This design campaign targets a DUF4160 domain-containing protein from unclassified Mycoplasmatales, a member of a family whose function is unknown. The binder is a nanobody, a single antibody domain that grips its target mainly through three loops, CDR1, CDR2 and CDR3. Residues are numbered sequentially along each chain as shown, not by an antibody numbering scheme.

Target sequence: MPTWKIGEYRFYFKAGEPLKKHEPAHIHIRGTPHGKIQFWLEKPDKKSQQEITIKKMQGRVSPEEINEIKKLVIKHKDLFLAEWNKRKAKIENR
Starting nanobody sequence: QVQLQESGGGLVAAGGSLRLSCAASGNTAYIDRMGWYRQAPGKERELVASITFLGKAKYADSVKGRFTISRDNAKNTVYLAMASLKPEDTAVYYCAALSPAELRDAGDGAGAYNYWGQGTQVTVSS

Predicted complex (target, then binder):
Amino acid sequence: MPTWKIGEYRFYFKAGEPLKKHEPAHIHIRGTPHGKIQFWLEKPDKKSQQEITIKKMQGRVSPEEINEIKKLVIKHKDLFLAEWNKRKAKIENR
Amino acid sequence: QVQLQESGGGLVAAGGSLRLSCAASGNTAYIDRMGWYRQAPGKERELVASITFLGKAKYADSVKGRFTISRDNAKNTVYLAMASLKPEDTAVYYCAALSPAELRDAGDGAGAYNYWGQGTQVTVSS
């Protein structure tokens, strides 16, 4: 499975994401040995105040890991969104 | 496209010091892990030290306590300060960089890096 290896972590989209045309952009992270985490890359709905927020967390991801991952997501946001929007365009043109 | 340029190699007496530099140029916006590998004649290329964009360093056991890796993110430059040099440190030292601008099936070894310098010779005389 292709990934971006950044810091101590691997960032990726799951096969088949986006699942639908209007799915808000989000990214999955591997390399947190005691848990799993995903971040929104954009506001998930009209009520949301912030873009780069935790979408889902399973198990234990330490505050230090969360802080590092958030910094890396912010730094690479445009890289990740370019790939997400490329995938989104394939669904919209089918 | 990232180009890496090493400098600072040369001949030094045992017990001496050297400081290697590696400057990255080109598409440098997303360079993350940078590192130094070395290859002596007849041996495989081996990790010396690596450092992430956030500053987390790793060292080969053979150089711990003698070598220090550091980086200047504003200059996209990584440094290797080498102290207490031994004849067995004699090798060609290669700079390597990982830029995740493209999706990859990346491992953790030397194959994880997608850019390499041409190398700089370090020779430690006894």
């Amino acid at each position: 499975m292709p990934t971006w290896k950044i810091g101590e972590y691997r960032f990726y989209f799951k096969a088949g994401e986006p699942l639908k045309k209007h799915e808000p952009a989000h990214i999955h992270i591997r390399g947190t040995p005691h848990g799993k985490i995903q971040f929104w890359l954009e506001k998930p709905d009209k009520k949301s105040q912030q873009e780069i927020t935790i979408k889902k967390m399973q198990g234990r991801v330490s505050p230090e890991e969360i802080n590092e991952i958030k910094k890396l997501v912010i730094k690479h946001k445009d890289l990740f969104l370019a790939e997400w929007n490329k995938r989104k365009a394939k669904i919209e043109n089918r | 496209q990232v180009q890496l340029q090493e400098s600072g190699g040369g001949l030094v007496a045992a017990g001496g010091s050297l400081r290697l530099s590696c400057a990255a140029s080109g598409n440098t916006a997303y360079i993350d892990r940078m590192g130094w590998y070395r290859q002596a004649p007849g041996k495989e290329r081996e990790l010396v030290a690596s450092i992430t964009f956030l500053g987390k360093a790793k060292y080969a056991d053979s150089v711990k306590g003698r070598f220090t890796i550091s980086r200047d993110n504003a200059k996209n430059t990584v440094y290797l300060a080498m102290a207490s040099l031994k004849p067995e440190d004699t090798a060609v030292y290669y700079c390597a960089a990982l830029s995740p601008a493209e999706l990859r099936d990346a491992g953790d070894g030397a194959g994880a890096y997608n850019y390499w310098g041409q190398g700089t010779q370090v020779t430690v005389s006894s």

The site on the target combines two surfaces. One is its N-terminal stretch, from Met1 through the strand residues Trp4, Lys5 and Ile6 to Gly7, Glu8 and Arg10. The other is a helical face carrying Glu68, Lys71, Leu72, Lys75, His76, Asp78, Leu79 and Glu83. It is a mixed surface, with greasy patches set among many charges.

In the starting model, the binder's CDR1 and CDR2 span both surfaces. Arg33 and Lys58 form salt bridges with the target's Glu8, Lys56 forms one with Glu68, and Leu54 rests against Glu68 and Leu72. CDR3 covers the N-terminal stretch: Leu103 sits among Pro2, Thr3, Trp4 and Glu83, while Asp108 pairs with Lys5 and Arg10.

Every structure and every binding outcome described here is inferred by computation, not observed in an experiment. Whether any of these designs really binds is unknown. Each trial is compared with the parent sequence, meaning the best design so far.

## Trial 1: Gly107Asp and Asp108Trp

Both mutations sit late in CDR3. Predicted affinity class for Gly107Asp with Asp108Trp: severely compromised. The parent sequence stays as it was.

In the parent, Asp108 forms a salt bridge with the target's Lys5 and Arg10, and Gly107 lies close to the same pair. The model finds no reliable placement for the variant, so its new contacts can't be read. A likely factor is that tryptophan has no charge with which to answer two positive residues, though the extra aspartate next door may also matter.

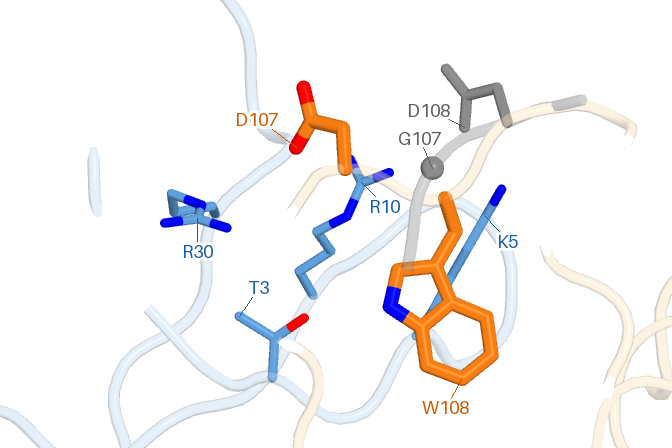
Gly107Asp and Asp108Trp laid onto the earlier pose, with the old side chains in gray, the new ones in orange and the target's Thr3, Lys5, Arg10 and Arg30 in blue. The close-ups each come from a single predicted structure, whose polar contacts are dashed; the text goes by what most predictions agree on, which may be fewer bonds.

## Trial 2: Arg33Tyr and Leu54Trp

One mutation is in CDR1, the other in CDR2. It is the Arg33Tyr and Leu54Trp variant whose binding is modelled here, and that binding is predicted to be weaker than that of the parent sequence, which is kept.

Arg33 starts with a salt bridge to the target's Glu8 and a side-chain hydrogen bond to the backbone of Gly7, despite having Lys5 nearby. Leu54 packs against Glu68 and Leu72. The variant's pose is too uncertain to show what replaces these contacts. Tyrosine can't form the salt bridge to Glu8, which may explain part of the loss; the share due to Leu54Trp is unknown.

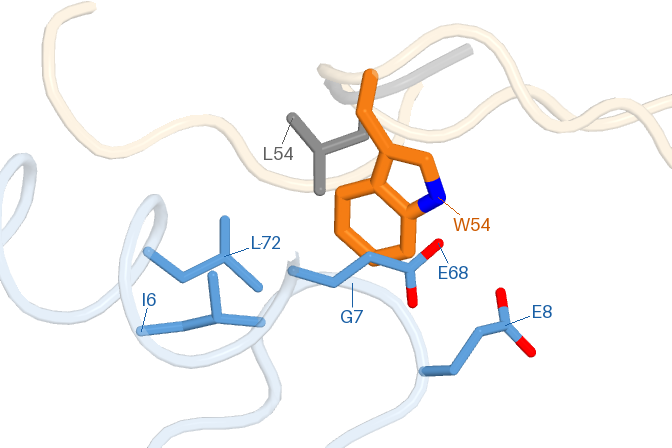
Leu54Trp laid onto the earlier pose, near the target's Ile6, Gly7, Glu8, Glu68 and Leu72.

## Trial 3: Asp32Asn and Ala101Lys

Here a CDR1 mutation is joined by one in CDR3. The Asp32Asn and Ala101Lys variant's predicted binding falls far below that of the parent sequence, which remains in place.

Asp32 packs on the target's Ile6 and its side chain hydrogen-bonds to the backbone of Gly7. Ala101 only grazes Trp4 and Leu79. No dependable pose emerges for the variant. Placing a charged lysine near two greasy residues could be costly, but the contacts don't settle which mutation does the damage.

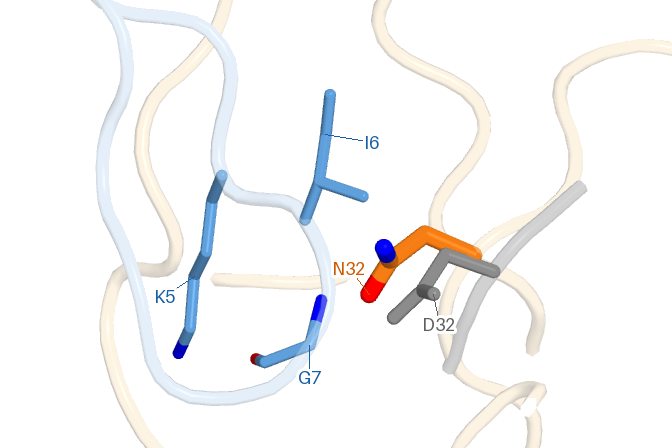
Asp32Asn laid onto the earlier pose, with the target's Lys5, Ile6 and Gly7.

## Trial 4: Tyr30His and Lys56Ser

These mutations fall in CDR1 and CDR2. Predicted affinity class for Tyr30His with Lys56Ser: improved. Both are carried forward into a new parent sequence.

Tyr30 packs on the target's His76 and Leu79. His30 keeps the contact with His76 and adds a hydrogen bond to it, but no longer packs on Leu79. At position 56, the lysine's salt bridge with Glu68 gives way to a hydrogen bond between serine and Glu8. Arg33 loses its hydrogen bond to the backbone of Gly7. The new polar contacts may outweigh what is lost, but the two mutations arrive together and can't be credited separately.

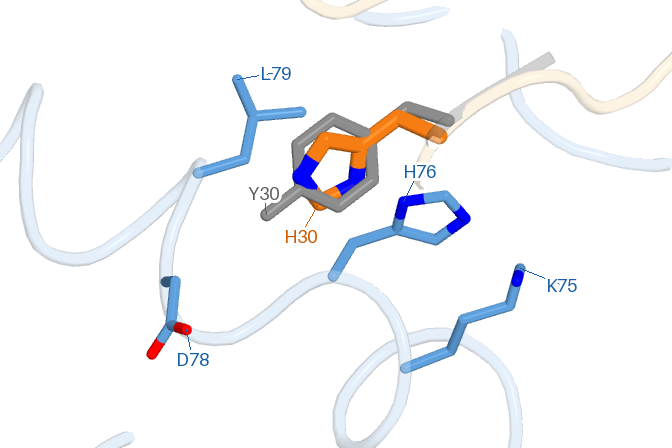
Tyr30His beside the target's Lys75, His76, Asp78 and Leu79.

## Trial 5: Arg104Gly and Ala110Leu

Both mutations are in CDR3. It is the Arg104Gly and Ala110Leu variant whose binding is modelled here, and that binding is predicted to be far weaker than that of the parent sequence, which carries on unchanged.

Arg104 makes only light contact with the target's Pro2 and Thr3, while Ala110 packs on Lys5. The variant has no pose firm enough to interpret. Such modest starting contacts don't account for so large a drop. One possibility is that the bulkier leucine fits poorly where alanine sat.

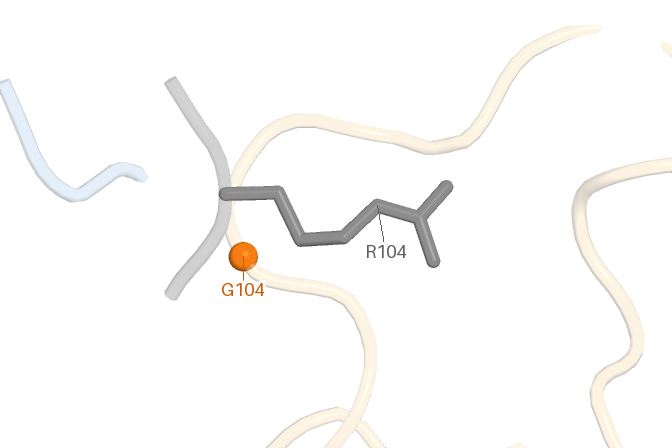
Arg104Gly, with no target residue close enough to be drawn.

## Trial 6: Leu103Phe and Arg104Phe

Two neighbours in CDR3 both become phenylalanine. The Leu103Phe and Arg104Phe variant is predicted to underperform the parent sequence, which is retained.

Leu103 touches the target's Pro2, Thr3, Trp4 and Glu83. Phe103 keeps Thr3 and Trp4 but loses Pro2 and Glu83. Phe104 has only a faint contact with Thr3, where Arg104 also brushed Pro2. The larger aromatic ring seems to fill this pocket less completely than leucine does, though Arg104Phe may contribute too.

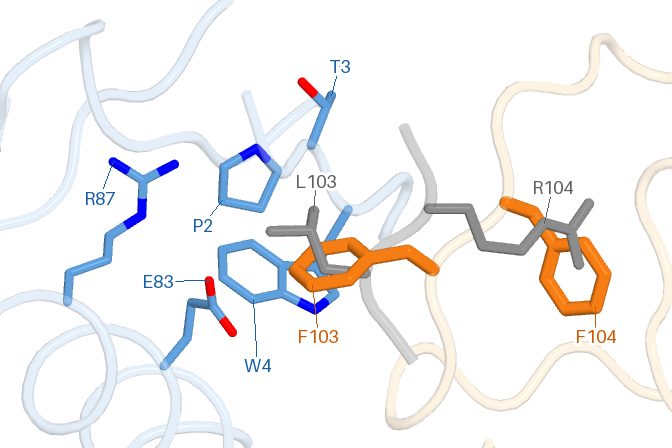
Leu103Phe and Arg104Phe near the target's Pro2, Thr3, Trp4, Glu83 and Arg87.

## Trial 7: Asp32Glu and Leu54Gly

This pair returns to CDR1 and CDR2. Predicted affinity class for Asp32Glu with Leu54Gly: severely compromised. The parent sequence is unchanged.

Asp32 holds the backbone of the target's Gly7 and packs on Ile6; Leu54 covers Glu68 and Leu72. The variant's placement can't be trusted, so the new contacts stay unknown. Glycine has no side chain with which to cover Leu72, a plausible cause. Glutamate keeps the charge of aspartate but is longer, and its effect can't be separated.

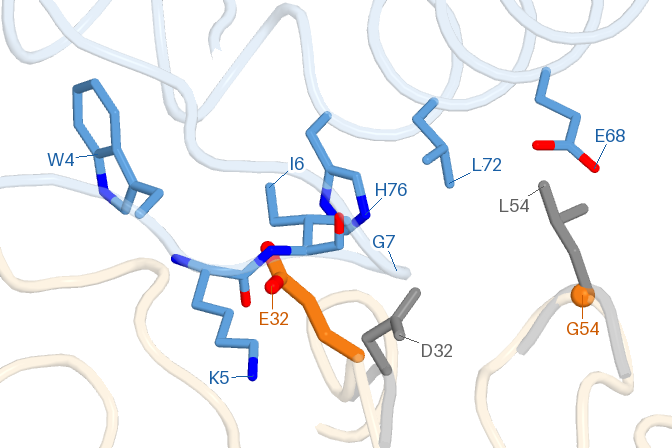
Asp32Glu and Leu54Gly laid onto the earlier pose, with the target's Trp4, Lys5, Ile6, Gly7, Glu68, Leu72 and His76.

## Trial 8: His30Thr and Ser56Lys

Position 30 receives a new residue, while position 56 returns to its original lysine. It is the His30Thr and Ser56Lys variant whose binding is modelled here, and that binding is predicted to be far weaker than that of the parent sequence, which is kept.

His30 both packs on and hydrogen-bonds to the target's His76, and Ser56 hydrogen-bonds to Glu8. What follows the change is unclear, because the modelled pose is unreliable. Threonine is smaller and lacks an aromatic ring, so it probably covers His76 less well. Lysine at 56 was tolerated in the starting design, but its part here is unresolved.

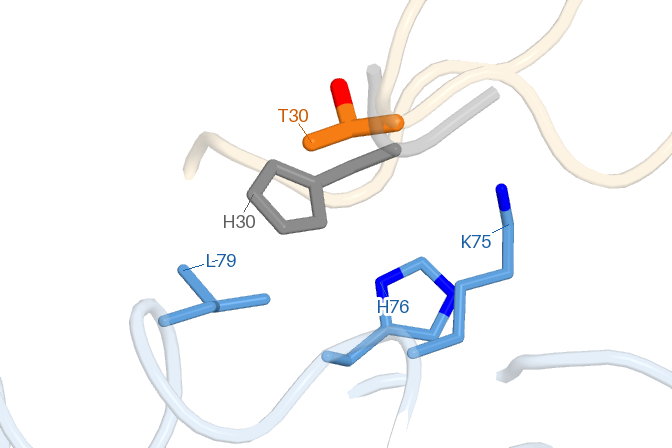
His30Thr near the target's Lys75, His76 and Leu79.

## Trial 9: His30Tyr and Leu103Ala

Now position 30 goes back to its original tyrosine, alongside a CDR3 mutation. The His30Tyr and Leu103Ala variant's predicted binding falls far short of the parent sequence, which stands.

At stake are His30's contacts with the target's His76 and Leu103's broad contact with Pro2, Thr3, Trp4 and Glu83. The model offers no clear view of the new interface. Alanine is much smaller than leucine and probably leaves part of that surface uncovered. The return to tyrosine may add to the loss.

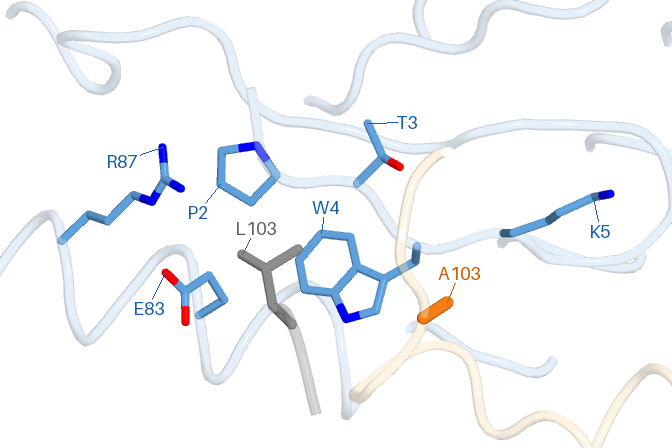
Leu103Ala laid onto the earlier pose, with the target's Pro2, Thr3, Trp4, Lys5, Glu83 and Arg87.

## Trial 10: Glu102Leu and Asp105Glu

Both mutations flank the central part of CDR3. Predicted affinity class for Glu102Leu with Asp105Glu: compromised. The parent sequence stays.

Glu102 barely reaches the target's Trp4, whereas Leu102 packs on Pro2, Thr3, Trp4 and Glu83. That looks like a gain, but Leu103 gives up Pro2 and Trp4, gaining a backbone-to-backbone hydrogen bond with Thr3. Pro100 also loses its backbone hydrogen bond to Trp4, and residue 105 loses its slight contact with Pro2. The new leucine appears to displace existing contacts rather than add to them.

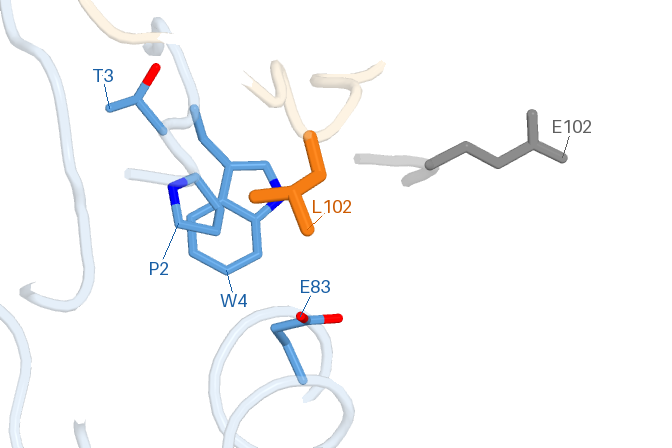
Glu102Leu with the old binder laid onto the new pose, beside the target's Pro2, Thr3, Trp4 and Glu83.

## Trial 11: Leu54Asn and Leu103Val

Two leucines change at once, one in CDR2 and one in CDR3. It is the Leu54Asn and Leu103Val variant whose binding is modelled here, and that binding is predicted to be far weaker than that of the parent sequence, which is not replaced.

Leu54 packs on the target's Glu68 and Leu72, and Leu103 on Pro2, Thr3, Trp4 and Glu83. No convincing pose is available for the variant. Asparagine is polar and valine is smaller than leucine, so both contacts with greasy target residues probably suffer, in unknown proportion.

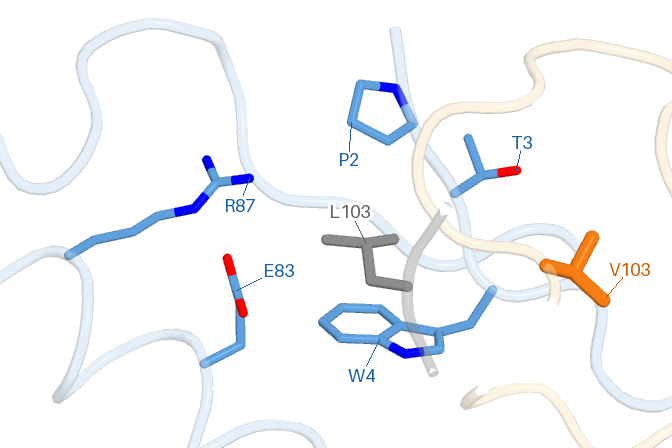
Leu103Val laid onto the earlier pose, with the target's Pro2, Thr3, Trp4, Glu83 and Arg87.

## Trial 12: Ala29Lys and Pro100Val

One mutation is in CDR1 and one in CDR3. The Ala29Lys and Pro100Val variant is predicted to outperform the parent sequence. Both mutations are carried forward, and this becomes the new parent.

Residue 29 keeps its backbone hydrogen bond to the target's Lys75, and the new lysine adds a salt bridge with Asp78. Val100 preserves what Pro100 had: a backbone hydrogen bond to Trp4 and packing on Trp4 and Ile6. Elsewhere, His30 now also packs on Leu79, and Arg33 regains its hydrogen bond to the backbone of Gly7. The opposite charges of Lys29 and Asp78 offer the plainest explanation, but the pair is not tested apart.

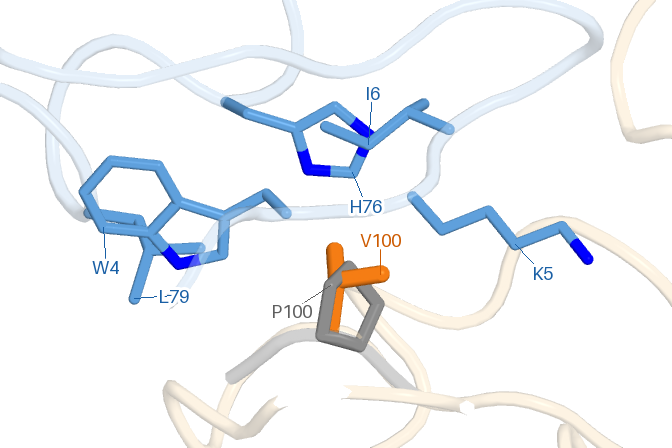
Pro100Val near the target's Trp4, Lys5, Ile6, His76 and Leu79.

## Trial 13: Phe53Val and Ala106Val

Valine enters both CDR2 and CDR3. Predicted affinity class for Phe53Val with Ala106Val: severely compromised. The parent sequence is kept.

Val53 still packs on the target's Lys75, as Phe53 did. Residue 106 loses its backbone hydrogen bond to Arg10 and packs on Lys5 instead, while Ser56 loses its hydrogen bond to Glu8. Losing two polar contacts may explain part of the drop, and valine also offers Lys75 a smaller surface than phenylalanine.

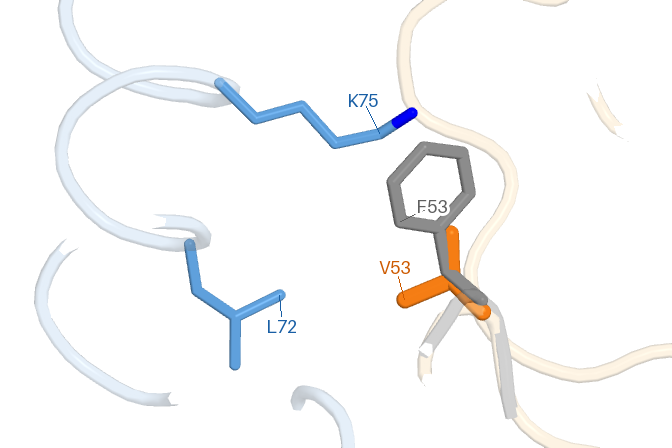
Phe53Val near the target's Leu72 and Lys75.

## Trial 14: Val100Trp and Ala106Trp

Two small CDR3 residues become tryptophan. It is the Val100Trp and Ala106Trp variant whose binding is modelled here, and that binding is predicted to be far weaker than that of the parent sequence, which remains.

Trp100 still packs on the target's Trp4 and Ile6 but loses the backbone hydrogen bond to Trp4. Trp106 makes no lasting contact, so the bond to Arg10 is gone. Arg33 and Lys58 both lose their salt bridges with Glu8, and Arg33 also releases Gly7. Ile31 gains a backbone hydrogen bond to Lys75. The added bulk probably disturbs the wider fit.

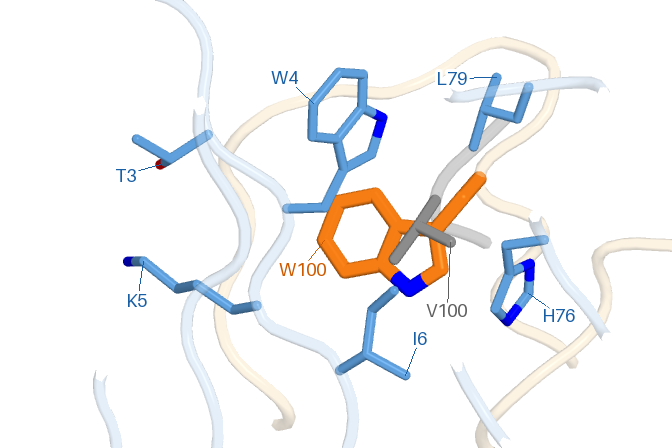
Val100Trp near the target's Thr3, Trp4, Lys5, Ile6, His76 and Leu79.

## Trial 15: Phe53Asn and Val100Ile

This trial pairs a CDR2 mutation with one in CDR3. The Phe53Asn and Val100Ile variant's predicted binding is far below that of the parent sequence, which holds its place.

Ile100 keeps the target's Trp4 and Ile6 and reaches His76 and Leu79 as well, yet its backbone hydrogen bond to Trp4 disappears. Asn53 still touches Lys75. Arg33 loses the backbone of Gly7, and Ser56 loses Glu8. The extra greasy contact evidently doesn't make up for the lost polar ones, though Phe53Asn may share the blame.

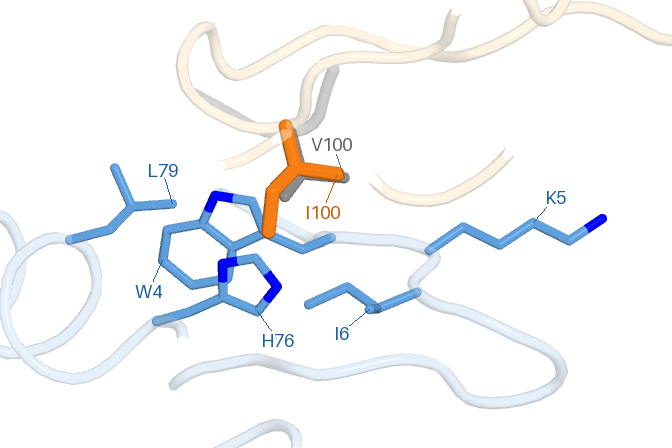
Val100Ile near the target's Trp4, Lys5, Ile6, His76 and Leu79.

## Trial 16: Leu54Gln and Leu103Ile

The same two leucines as in trial 11 change again, to different residues. Predicted affinity class for Leu54Gln with Leu103Ile: severely compromised. The parent sequence is not replaced.

Gln54 packs on the target's Glu68 and gains a side-chain hydrogen bond to its backbone, but loses Leu72. Ile103 keeps no steady contact, giving up Pro2, Thr3, Trp4 and Glu83. Isoleucine is as greasy as leucine but differently branched, so shape may matter at 103 as well as greasiness.

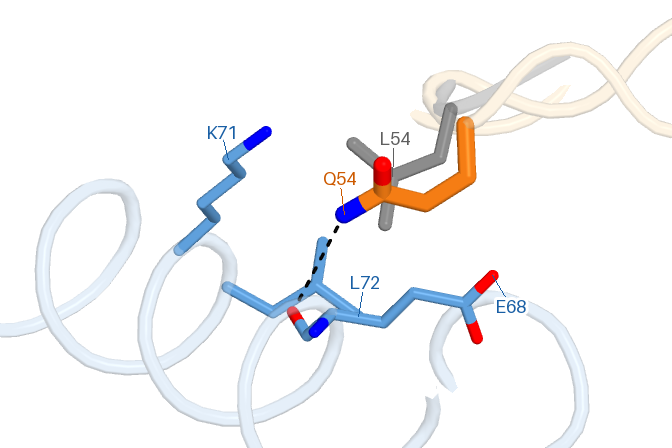
Leu54Gln near the target's Glu68, Lys71 and Leu72.

## The best design and what this target wants

The best design is the one from trial 12. It carries Ala29Lys, Tyr30His, Lys56Ser and Pro100Val, and is predicted to bind far better than the starting nanobody, with moderate confidence in its modelled interface.

Final nanobody sequence: QVQLQESGGGLVAAGGSLRLSCAASGNTKHIDRMGWYRQAPGKERELVASITFLGSAKYADSVKGRFTISRDNAKNTVYLAMASLKPEDTAVYYCAALSVAELRDAGDGAGAYNYWGQGTQVTVSS

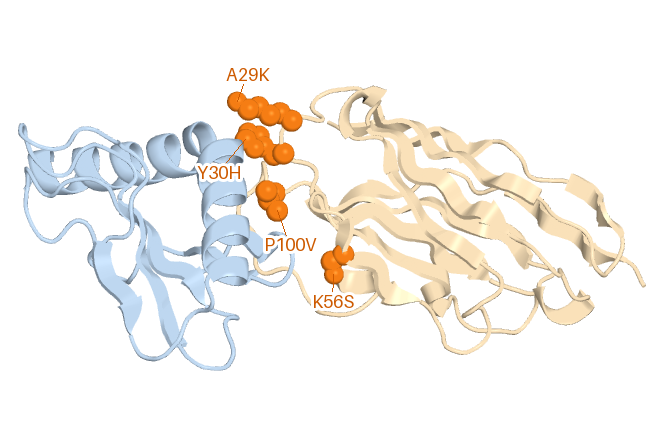
The whole final complex, with the target in pale blue, the binder in pale orange and the side chains that differ from the start shown as orange spheres.

The predictions favor a binder that matches both halves of the site. On the helical face, they favor leucine at 54 against Glu68 and Leu72: tryptophan, glycine, asparagine and glutamine all appear in weaker variants, though always with a second mutation. Phenylalanine at 53 is likewise favored over valine and asparagine beside Lys75. Histidine at 30 suits His76, and lysine at 29 can pair with Asp78, but each arrived with a partner.

Along the N-terminal stretch, leucine at 103 looks best suited to Pro2, Thr3, Trp4 and Glu83. Phenylalanine, alanine, valine and isoleucine all accompany losses there. Position 100 seems to want a modest side chain that leaves the backbone hydrogen bond to Trp4 intact, as proline and valine do and tryptophan and isoleucine do not. Small alanine at 106 similarly preserves the backbone bond to Arg10.

Charge and polarity matter around these patches. The predictions favor keeping Arg33 and Lys58 for Glu8, Asp32 for the backbone of Gly7, and Asp108 for Lys5. Serine at 56 can also reach Glu8, although lysine there worked in the starting design.

What to avoid, then, is bulk that breaks backbone hydrogen bonds, small or polar replacements for the key leucines, and the loss of a charge that has a partner. A new greasy contact is not enough by itself: trials 10 and 15 both gain some and are still predicted to bind less well. Because every trial changes two residues, these remain leanings for single positions, and testing the mutations one at a time would sharpen them.